# Side-chain replacements in a nanobody against a transposase

The target was a transposase from Pseudomonadota, possibly a single domain of it.

Target sequence: MPAVKWSAQEKHFPGHNSYTPGRSVLSSDPRKLAESAGTGQQVGNIPLGMPGSKERVNFGGPIGTYIDGAGVATPTANEIIHYSKDGIHIVPVRP

Starting nanobody, numbered sequentially along the chain: QVQLQESGGGLVQPGGSLRLSCAASGTTFRYNAMGWYRQAPGKERELVASIYFEDLTMYAESVEGRFTISRDNVKNTLYLQMNSLKPEDTAMYYCRDFVTESWGQGTQVTVSS

Structure prediction before any mutation:
Amino acid sequence: MPAVKWSAQEKHFPGHNSYTPGRSVLSSDPRKLAESAGTGQQVGNIPLGMPGSKERVNFGGPIGTYIDGAGVATPTANEIIHYSKDGIHIVPVRP
Amino acid sequence: QVQLQESGGGLVQPGGSLRLSCAASGTTFRYNAMGWYRQAPGKERELVASIYFEDLTMYAESVEGRFTISRDNVKNTLYLQMNSLKPEDTAMYYCRDFVTESWGQGTQVTVSS
Repeated sequence: MPAVKWSAQEKHFPGHNSYTPGRSVLSSDPRKLAESAGTGQQVGNIPLGMPGSKERVNFGGPIGTYIDGAGVATPTANEIIHYSKDGIHIVPVRP
Repeated sequence: QVQLQESGGGLVQPGGSLRLSCAASGTTFRYNAMGWYRQAPGKERELVASIYFEDLTMYAESVEGRFTISRDNVKNTLYLQMNSLKPEDTAMYYCRDFVTESWGQGTQVTVSS
């Protein structure tokens, strides 16, 4: 199970100094969501697990809130896991 | 909309302890991105402690090891246990729900000899 890269993950925690309005909001514990790493669909051409790779995972229920370019908030069960050399971070994406 | 009400502030001697409470009402206390801020006279409001999910807590350096944020999901109440209080901790303390961006009214903490 990969470690969470907290400096990246904190950008999706509301109230955190690194959070920017309009960014998706993670509402489920990324440490628990990380247990699904490697079970999803590879996104893009970088082999899954390598730095720069991405993985799409759908959970059975909402794990966060997606905010579109117009500021409209929608609950989502979908995430992208972003892999880096220092760990992963999890981004709620369009349902 | 969440409504937040702080309590538990007061006058305390240096080295003393206080426990602040923030009662939440108006919606379900379900997901938990909440925090405590403080504002001393003439200073900007600063985040001192935050809690996410069940137990992910974060603290400002100035209070780490002395303050503990926690919550009681049955009572829908957020707490701040403040130990080893210093005069520099004197401020109005505010509870905030990060999801609704709601603020409480504040409770005054004064640490003085």

All structures and binding effects here are computed predictions that experiments would have to confirm.

## 1. F53Y + F98Y

F53Y + F98Y appeared detrimental to predicted binding. The binder's Phe53, in CDR2, had packed against the target's Phe13 and its Leu26 to Pro30 stretch, while Phe98, in CDR3, had rested on the target's Pro14 and Gly15. Each ring gained a hydroxyl, but the candidate could not be placed reliably, so neither replacement could be singled out.

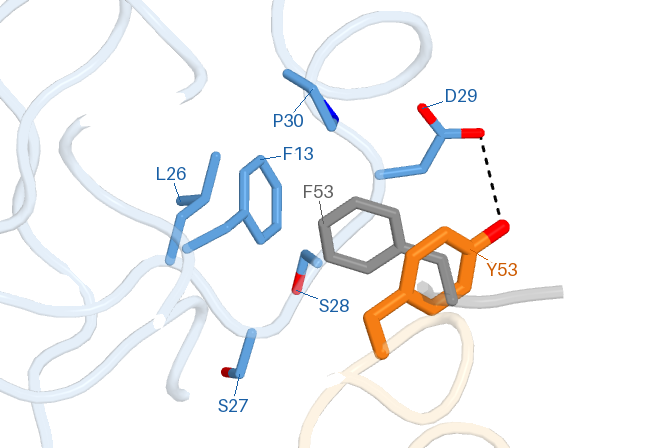
F53Y (old side chain gray, new orange) beside target Phe13 and Leu26 to Pro30 (blue). Here and below, any dashes link polar atoms that lie close in one sampled model; only those that persist from model to model count as bonds in the text.

## 2. F53L + M58V

Variant F53L + M58V gave a predicted affinity loss. The binder's Met58, also in CDR2, had packed on the target's Glu10 and Phe13. Both replacements were smaller and may have left gaps, though the binding geometry was uncertain.

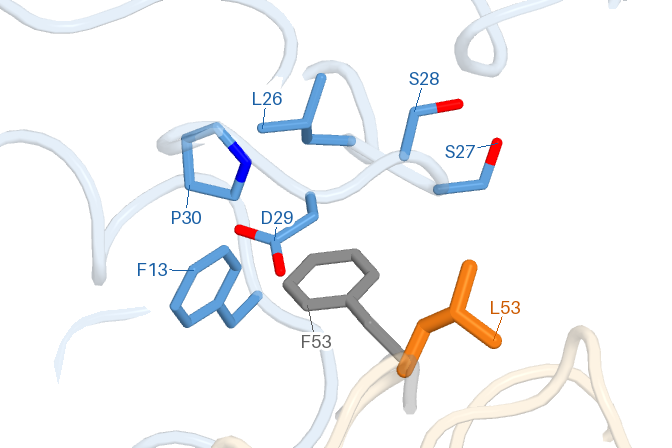
F53L, laid onto the earlier design's pose, with target Phe13 and Leu26 to Pro30.

## 3. Y52H

The expected effect of Y52H on affinity was detrimental. The binder's CDR2 Tyr52 had packed on the target's Phe13 and Pro14 and hydrogen-bonded to the Pro14 backbone. No dependable complex emerged, but histidine is plausibly too short to do both jobs.

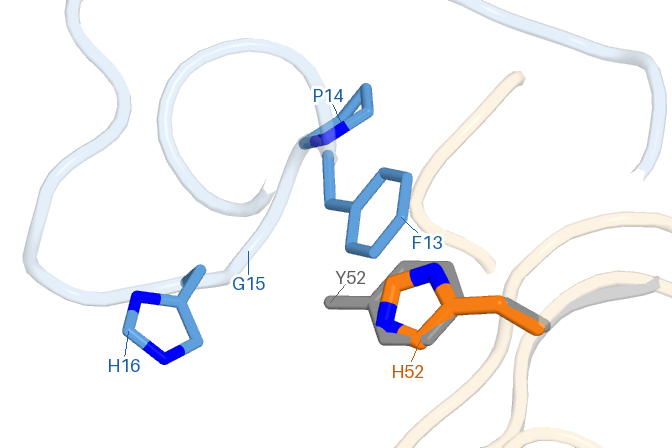
Y52H with target Phe13 to His16.

## 4. T57L + V99I

With T57L + V99I, predicted binding ranked alongside the best design so far. Neither Thr57 in CDR2 nor Val99 in CDR3 had touched the target consistently. Leu57 still did not, and Ile99 only grazed the target's Pro14, so the added hydrophobic bulk apparently had little to cover. Neither was kept.

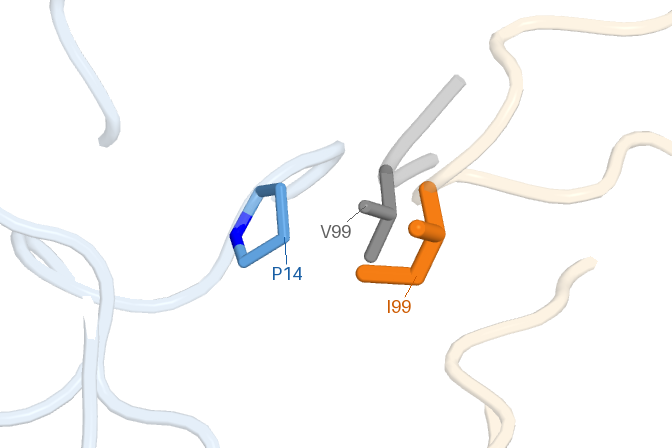
V99I with target Pro14.

## 5. V99T + E101Q

V99T + E101Q appeared inconsequential for predicted binding and was not kept. Adding a hydroxyl and removing a charge at CDR3 positions with no stable target contact might well matter little, although this candidate's placement was doubtful.

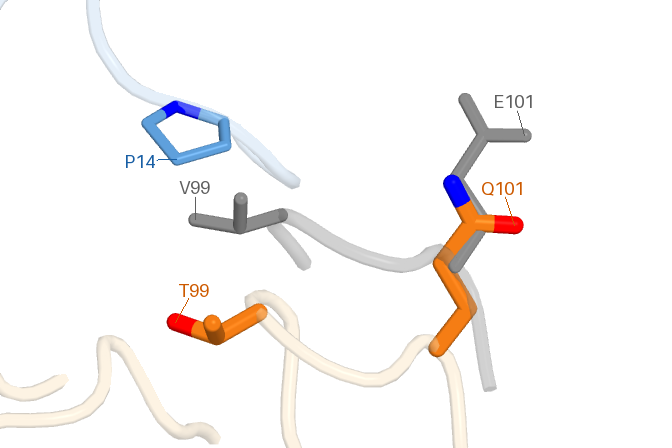
V99T + E101Q with target Pro14.

## 6. Y31F + F53Y

Variant Y31F + F53Y led to a predicted affinity loss, with no trustworthy binding arrangement. The binder's Tyr31, in CDR1, had made no lasting target contact. That made the hydroxyl added to the closely packed Phe53 the likelier cause, but the pair could not prove it.

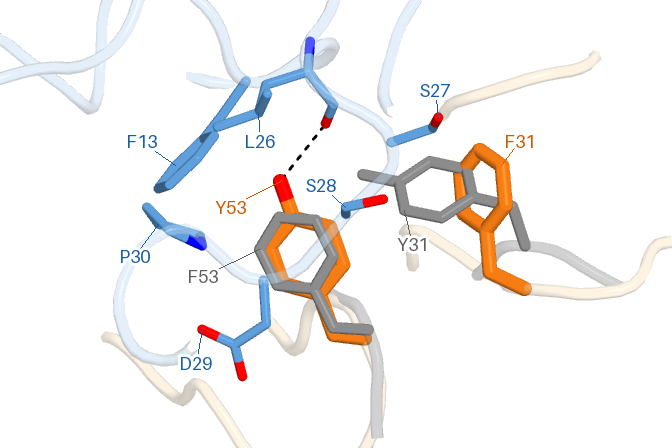
F53Y + Y31F with target Phe13 and Leu26 to Pro30.

## 7. F53I + F98L

The modelled effect of F53I + F98L on affinity was detrimental. Branched side chains replaced the binder's flat rings against target Phe13 and Leu26 to Pro30 at one site, and Pro14 and Gly15 at the other. Poorer packing was a reasonable guess, but the complex was too uncertain to show it.

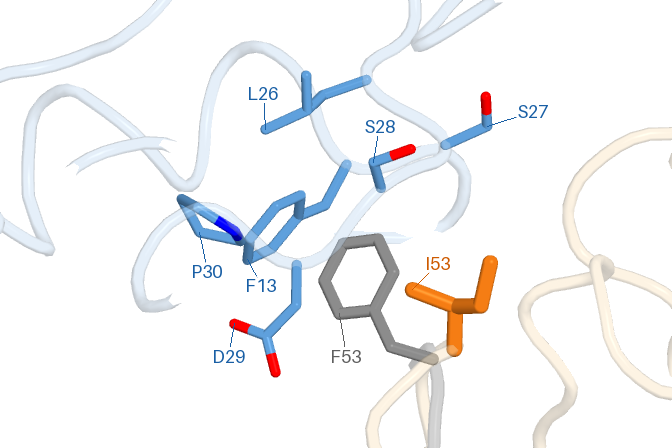
F53I, laid onto the earlier design's pose, with target Phe13 and Leu26 to Pro30.

## 8. F53W + L56K

With F53W + L56K, the candidate ranked below the best design so far in predicted binding. The binder's CDR2 Leu56 had packed on the target's Trp6, Phe13 and Arg31. Lysine could have put a positive charge near that arginine, and tryptophan could have crowded position 53. Without a convincing placement, both remained conjecture.

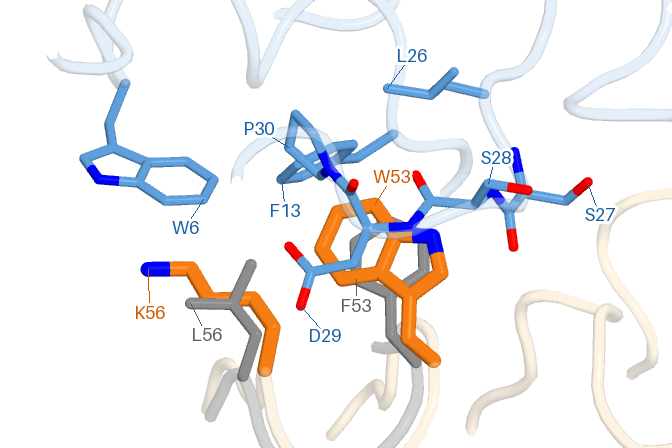
F53W + L56K with target Trp6, Phe13 and Leu26 to Pro30.

## 9. F53L

F53L alone appeared detrimental to predicted binding. The geometry was again unresolved, but this time the loss belonged to one replacement. Leucine is hydrophobic too, so the target's Phe13 and Leu26 to Pro30 patch probably needed the ring's shape as well.

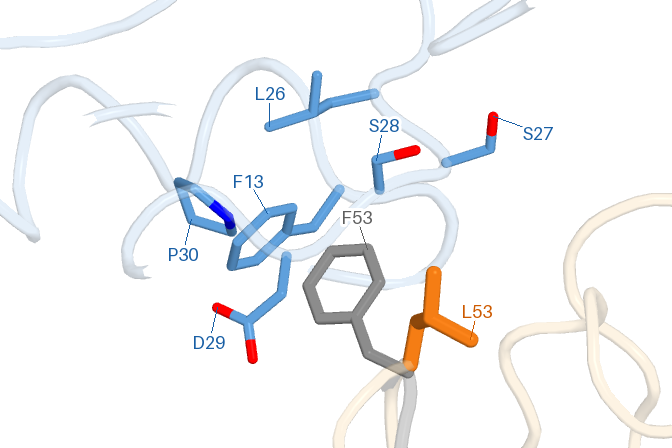
F53L, laid onto the earlier design's pose, with target Phe13 and Leu26 to Pro30.

## 10. A33M

Variant A33M produced a predicted affinity gain. The binder's Ala33, in CDR1, had only brushed the target's Pro14, whereas methionine packed on both Pro14 and Ser27. Its long, flexible side chain apparently filled spare room between those target segments. This became the best design so far.

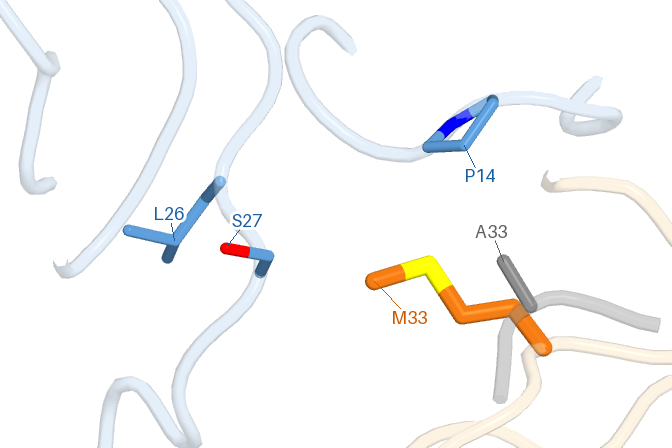
A33M with target Pro14, Leu26 and Ser27.

## 11. L56V + M58Y

The predicted effect of L56V + M58Y on affinity was strongly beneficial, and both were carried forward. The binder's shorter Val56 kept the target's Trp6 but gave up Phe13 and Arg31. Tyr58 still packed on target Glu10, now hydrogen-bonded to it, and traded Phe13 for His16. Elsewhere, the binder's Met33 reached target Val25, and its Asp55 no longer sat near the like-charged target Asp29. New polar bonding and reduced repulsion may both have helped, but neither replacement was tested alone.

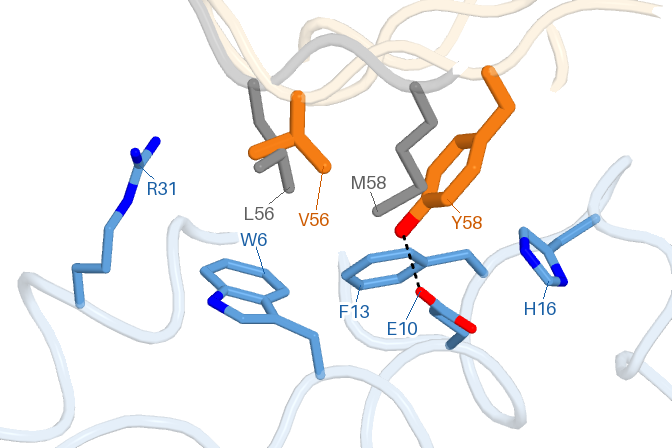
M58Y + L56V with target Trp6, Glu10, Phe13, His16 and Arg31.

## 12. F53Y

With F53Y, predicted binding fell far below the best design so far. The binder's Tyr53 retained packing on the target's Phe13 and Ser28 to Pro30, lost Ser27 and hydrogen-bonded to the Leu26 backbone. These contacts hardly explained so large a drop. Perhaps fitting the hydroxyl in and stripping it of water cost more than the new bond returned.

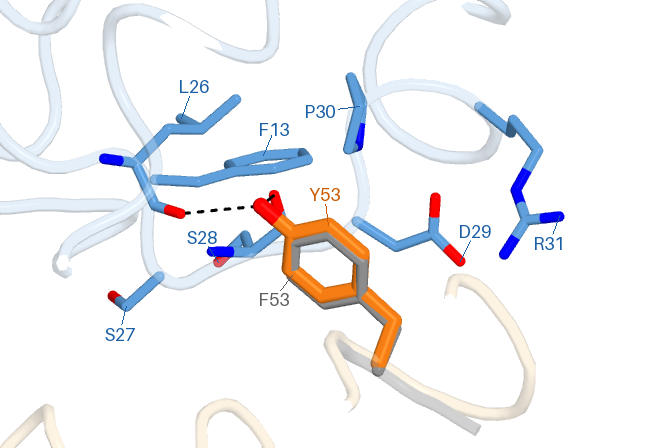
F53Y with target Phe13 and Leu26 to Arg31.

## 13. R30N + F98Y

R30N + F98Y appeared beneficial to predicted binding, and both were kept. Binder position 30, in CDR1, had no steady target contact before or after, and Tyr98 covered the target's Pro14 and Gly15 as phenylalanine had.

The differences lay elsewhere. The binder's Asn32 gained a hydrogen bond to the target's Ser27 backbone, Met33 added packing on target Phe13 and Leu26, and Tyr58 lost target Glu10. This suggested a shift in how the nanobody sat, which could not be credited to either replacement individually.

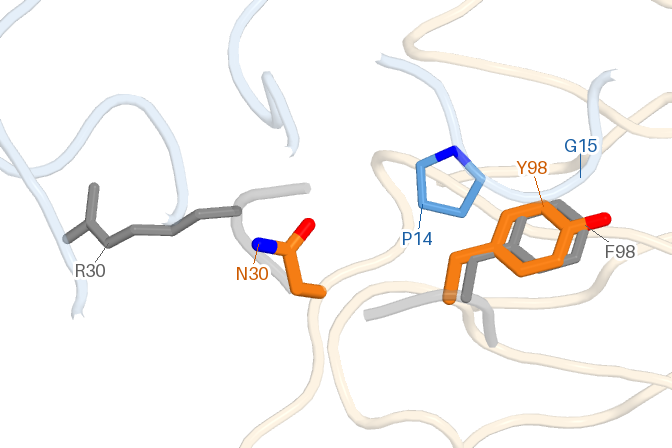
F98Y + R30N with target Pro14 and Gly15.

## 14. Y98S

Variant Y98S caused a large predicted affinity loss. Serine still touched the target's Pro14 but no longer covered Gly15. The binder's Ser50 and Tyr52 lost their hydrogen bonds to the Gly15 backbone, and Met33 lost target Leu26, although Tyr58 regained target Glu10. Glycine leaves its backbone exposed to a flat ring, and that packing may have steadied the neighboring bonds.

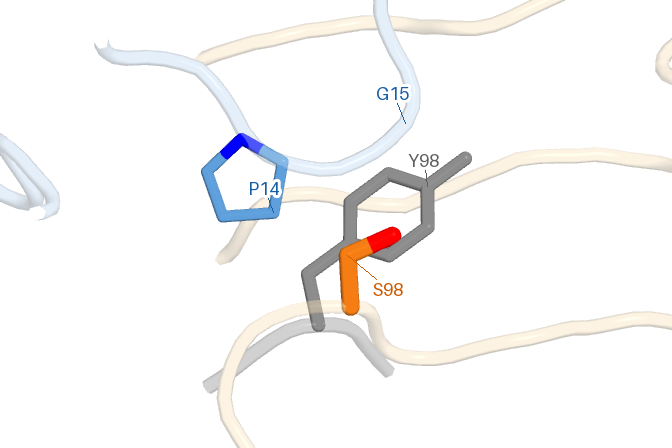
Y98S with target Pro14 and Gly15.

## 15. Y58N

The computed effect of Y58N on affinity was detrimental. In the best design so far, the binder's Tyr58 packed on the target's His16 and Asn17 and hydrogen-bonded to Asn17. Asparagine preserved the bond and the His16 contact but lost the packing on Asn17. The binder's Tyr52 picked up His16, while Met33 lost target Phe13 and Leu26. The ring's bulk therefore seemed to matter beyond its hydrogen bond.

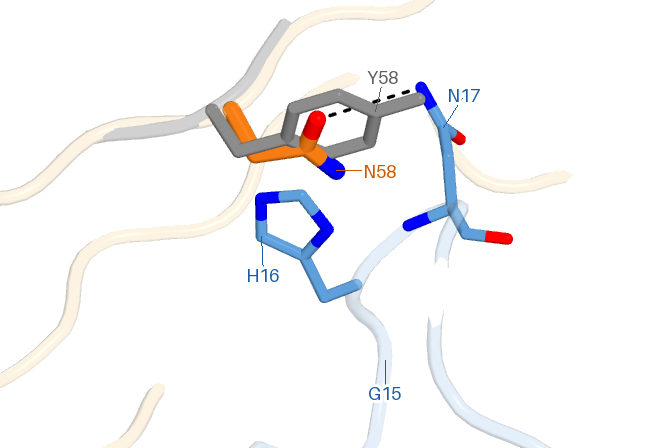
Y58N with target Gly15, His16 and Asn17.

## 16. F53K + Y58N

With F53K + Y58N, expected affinity ranked far below the best design so far, and no credible binding mode emerged. Y58N alone had cost less, which suggested that lysine added to the damage, perhaps by putting a charge where a ring had packed against the target's Phe13 and Pro30.

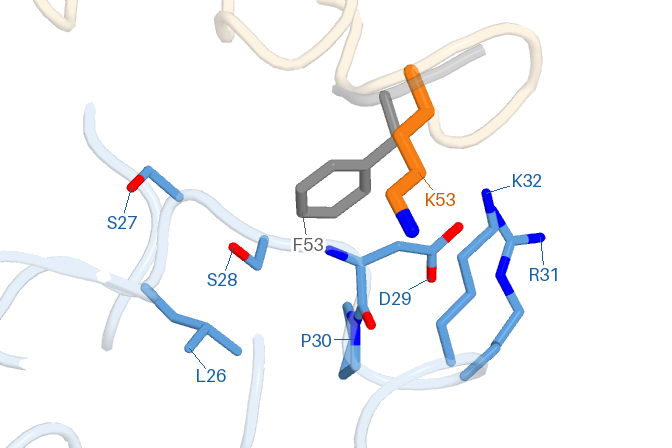
F53K, laid onto the earlier design's pose, with target Leu26 to Lys32.

## 17. F53D

F53D appeared strongly detrimental to predicted binding. The candidate's position on the target was uncertain, but aspartate would have removed the ring's packing and might have been repelled by the target's Asp29.

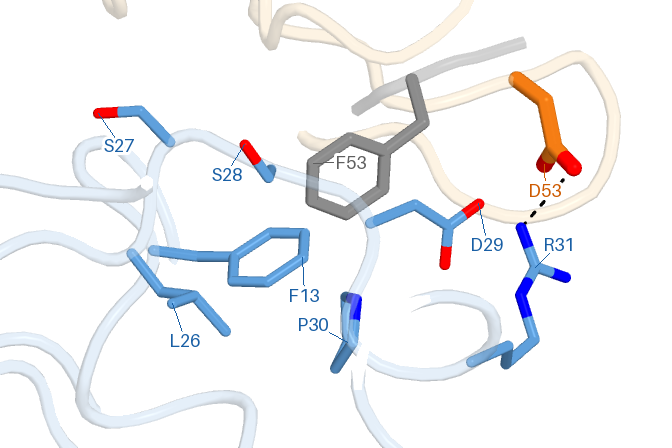
F53D with target Phe13 and Leu26 to Arg31.

## The resulting design

The best design overall was candidate 13, carrying R30N + A33M + L56V + M58Y + F98Y. Its predicted binding was far better than the starting nanobody's, and its interface was modelled with moderate confidence.

Final sequence: QVQLQESGGGLVQPGGSLRLSCAASGTTFNYNMMGWYRQAPGKERELVASIYFEDVTYYAESVEGRFTISRDNVKNTLYLQMNSLKPEDTAMYYCRDYVTESWGQGTQVTVSS

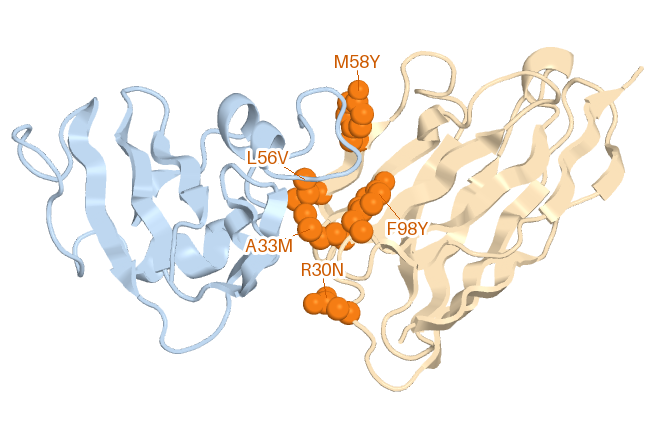
The final complex, with the target pale blue, the binder pale orange and side chains that differ from the start as orange spheres.

## What this target wants from a binder

The predictions favored close packing on two target segments, Phe13 to Asn17 and Leu26 to Pro30. The binder's Phe53 and Met33 each bridged them. Position 53 did best as phenylalanine, and position 33 preferred methionine's reach to alanine.

Along the first segment, the predictions favored aromatic binder residues: Tyr52 packing on target Phe13 and bonding to the Pro14 to His16 backbone, Tyr58 against His16 and Asn17, and a ring at 98 over Pro14 and Gly15.

Supporting contacts, none tested in isolation, joined binder Val56 to target Trp6, Asp55 to Arg31 by a salt bridge, Asn32 to the Ser27 backbone, and Ser50 and framework Leu47 to Gly15.

The predictions argued against an added hydroxyl, a charge or an aliphatic substitute at binder position 53, and against smaller polar residues at 52, 58 or 98. The replacements tried at 57, 99 and 101 offered no predicted benefit.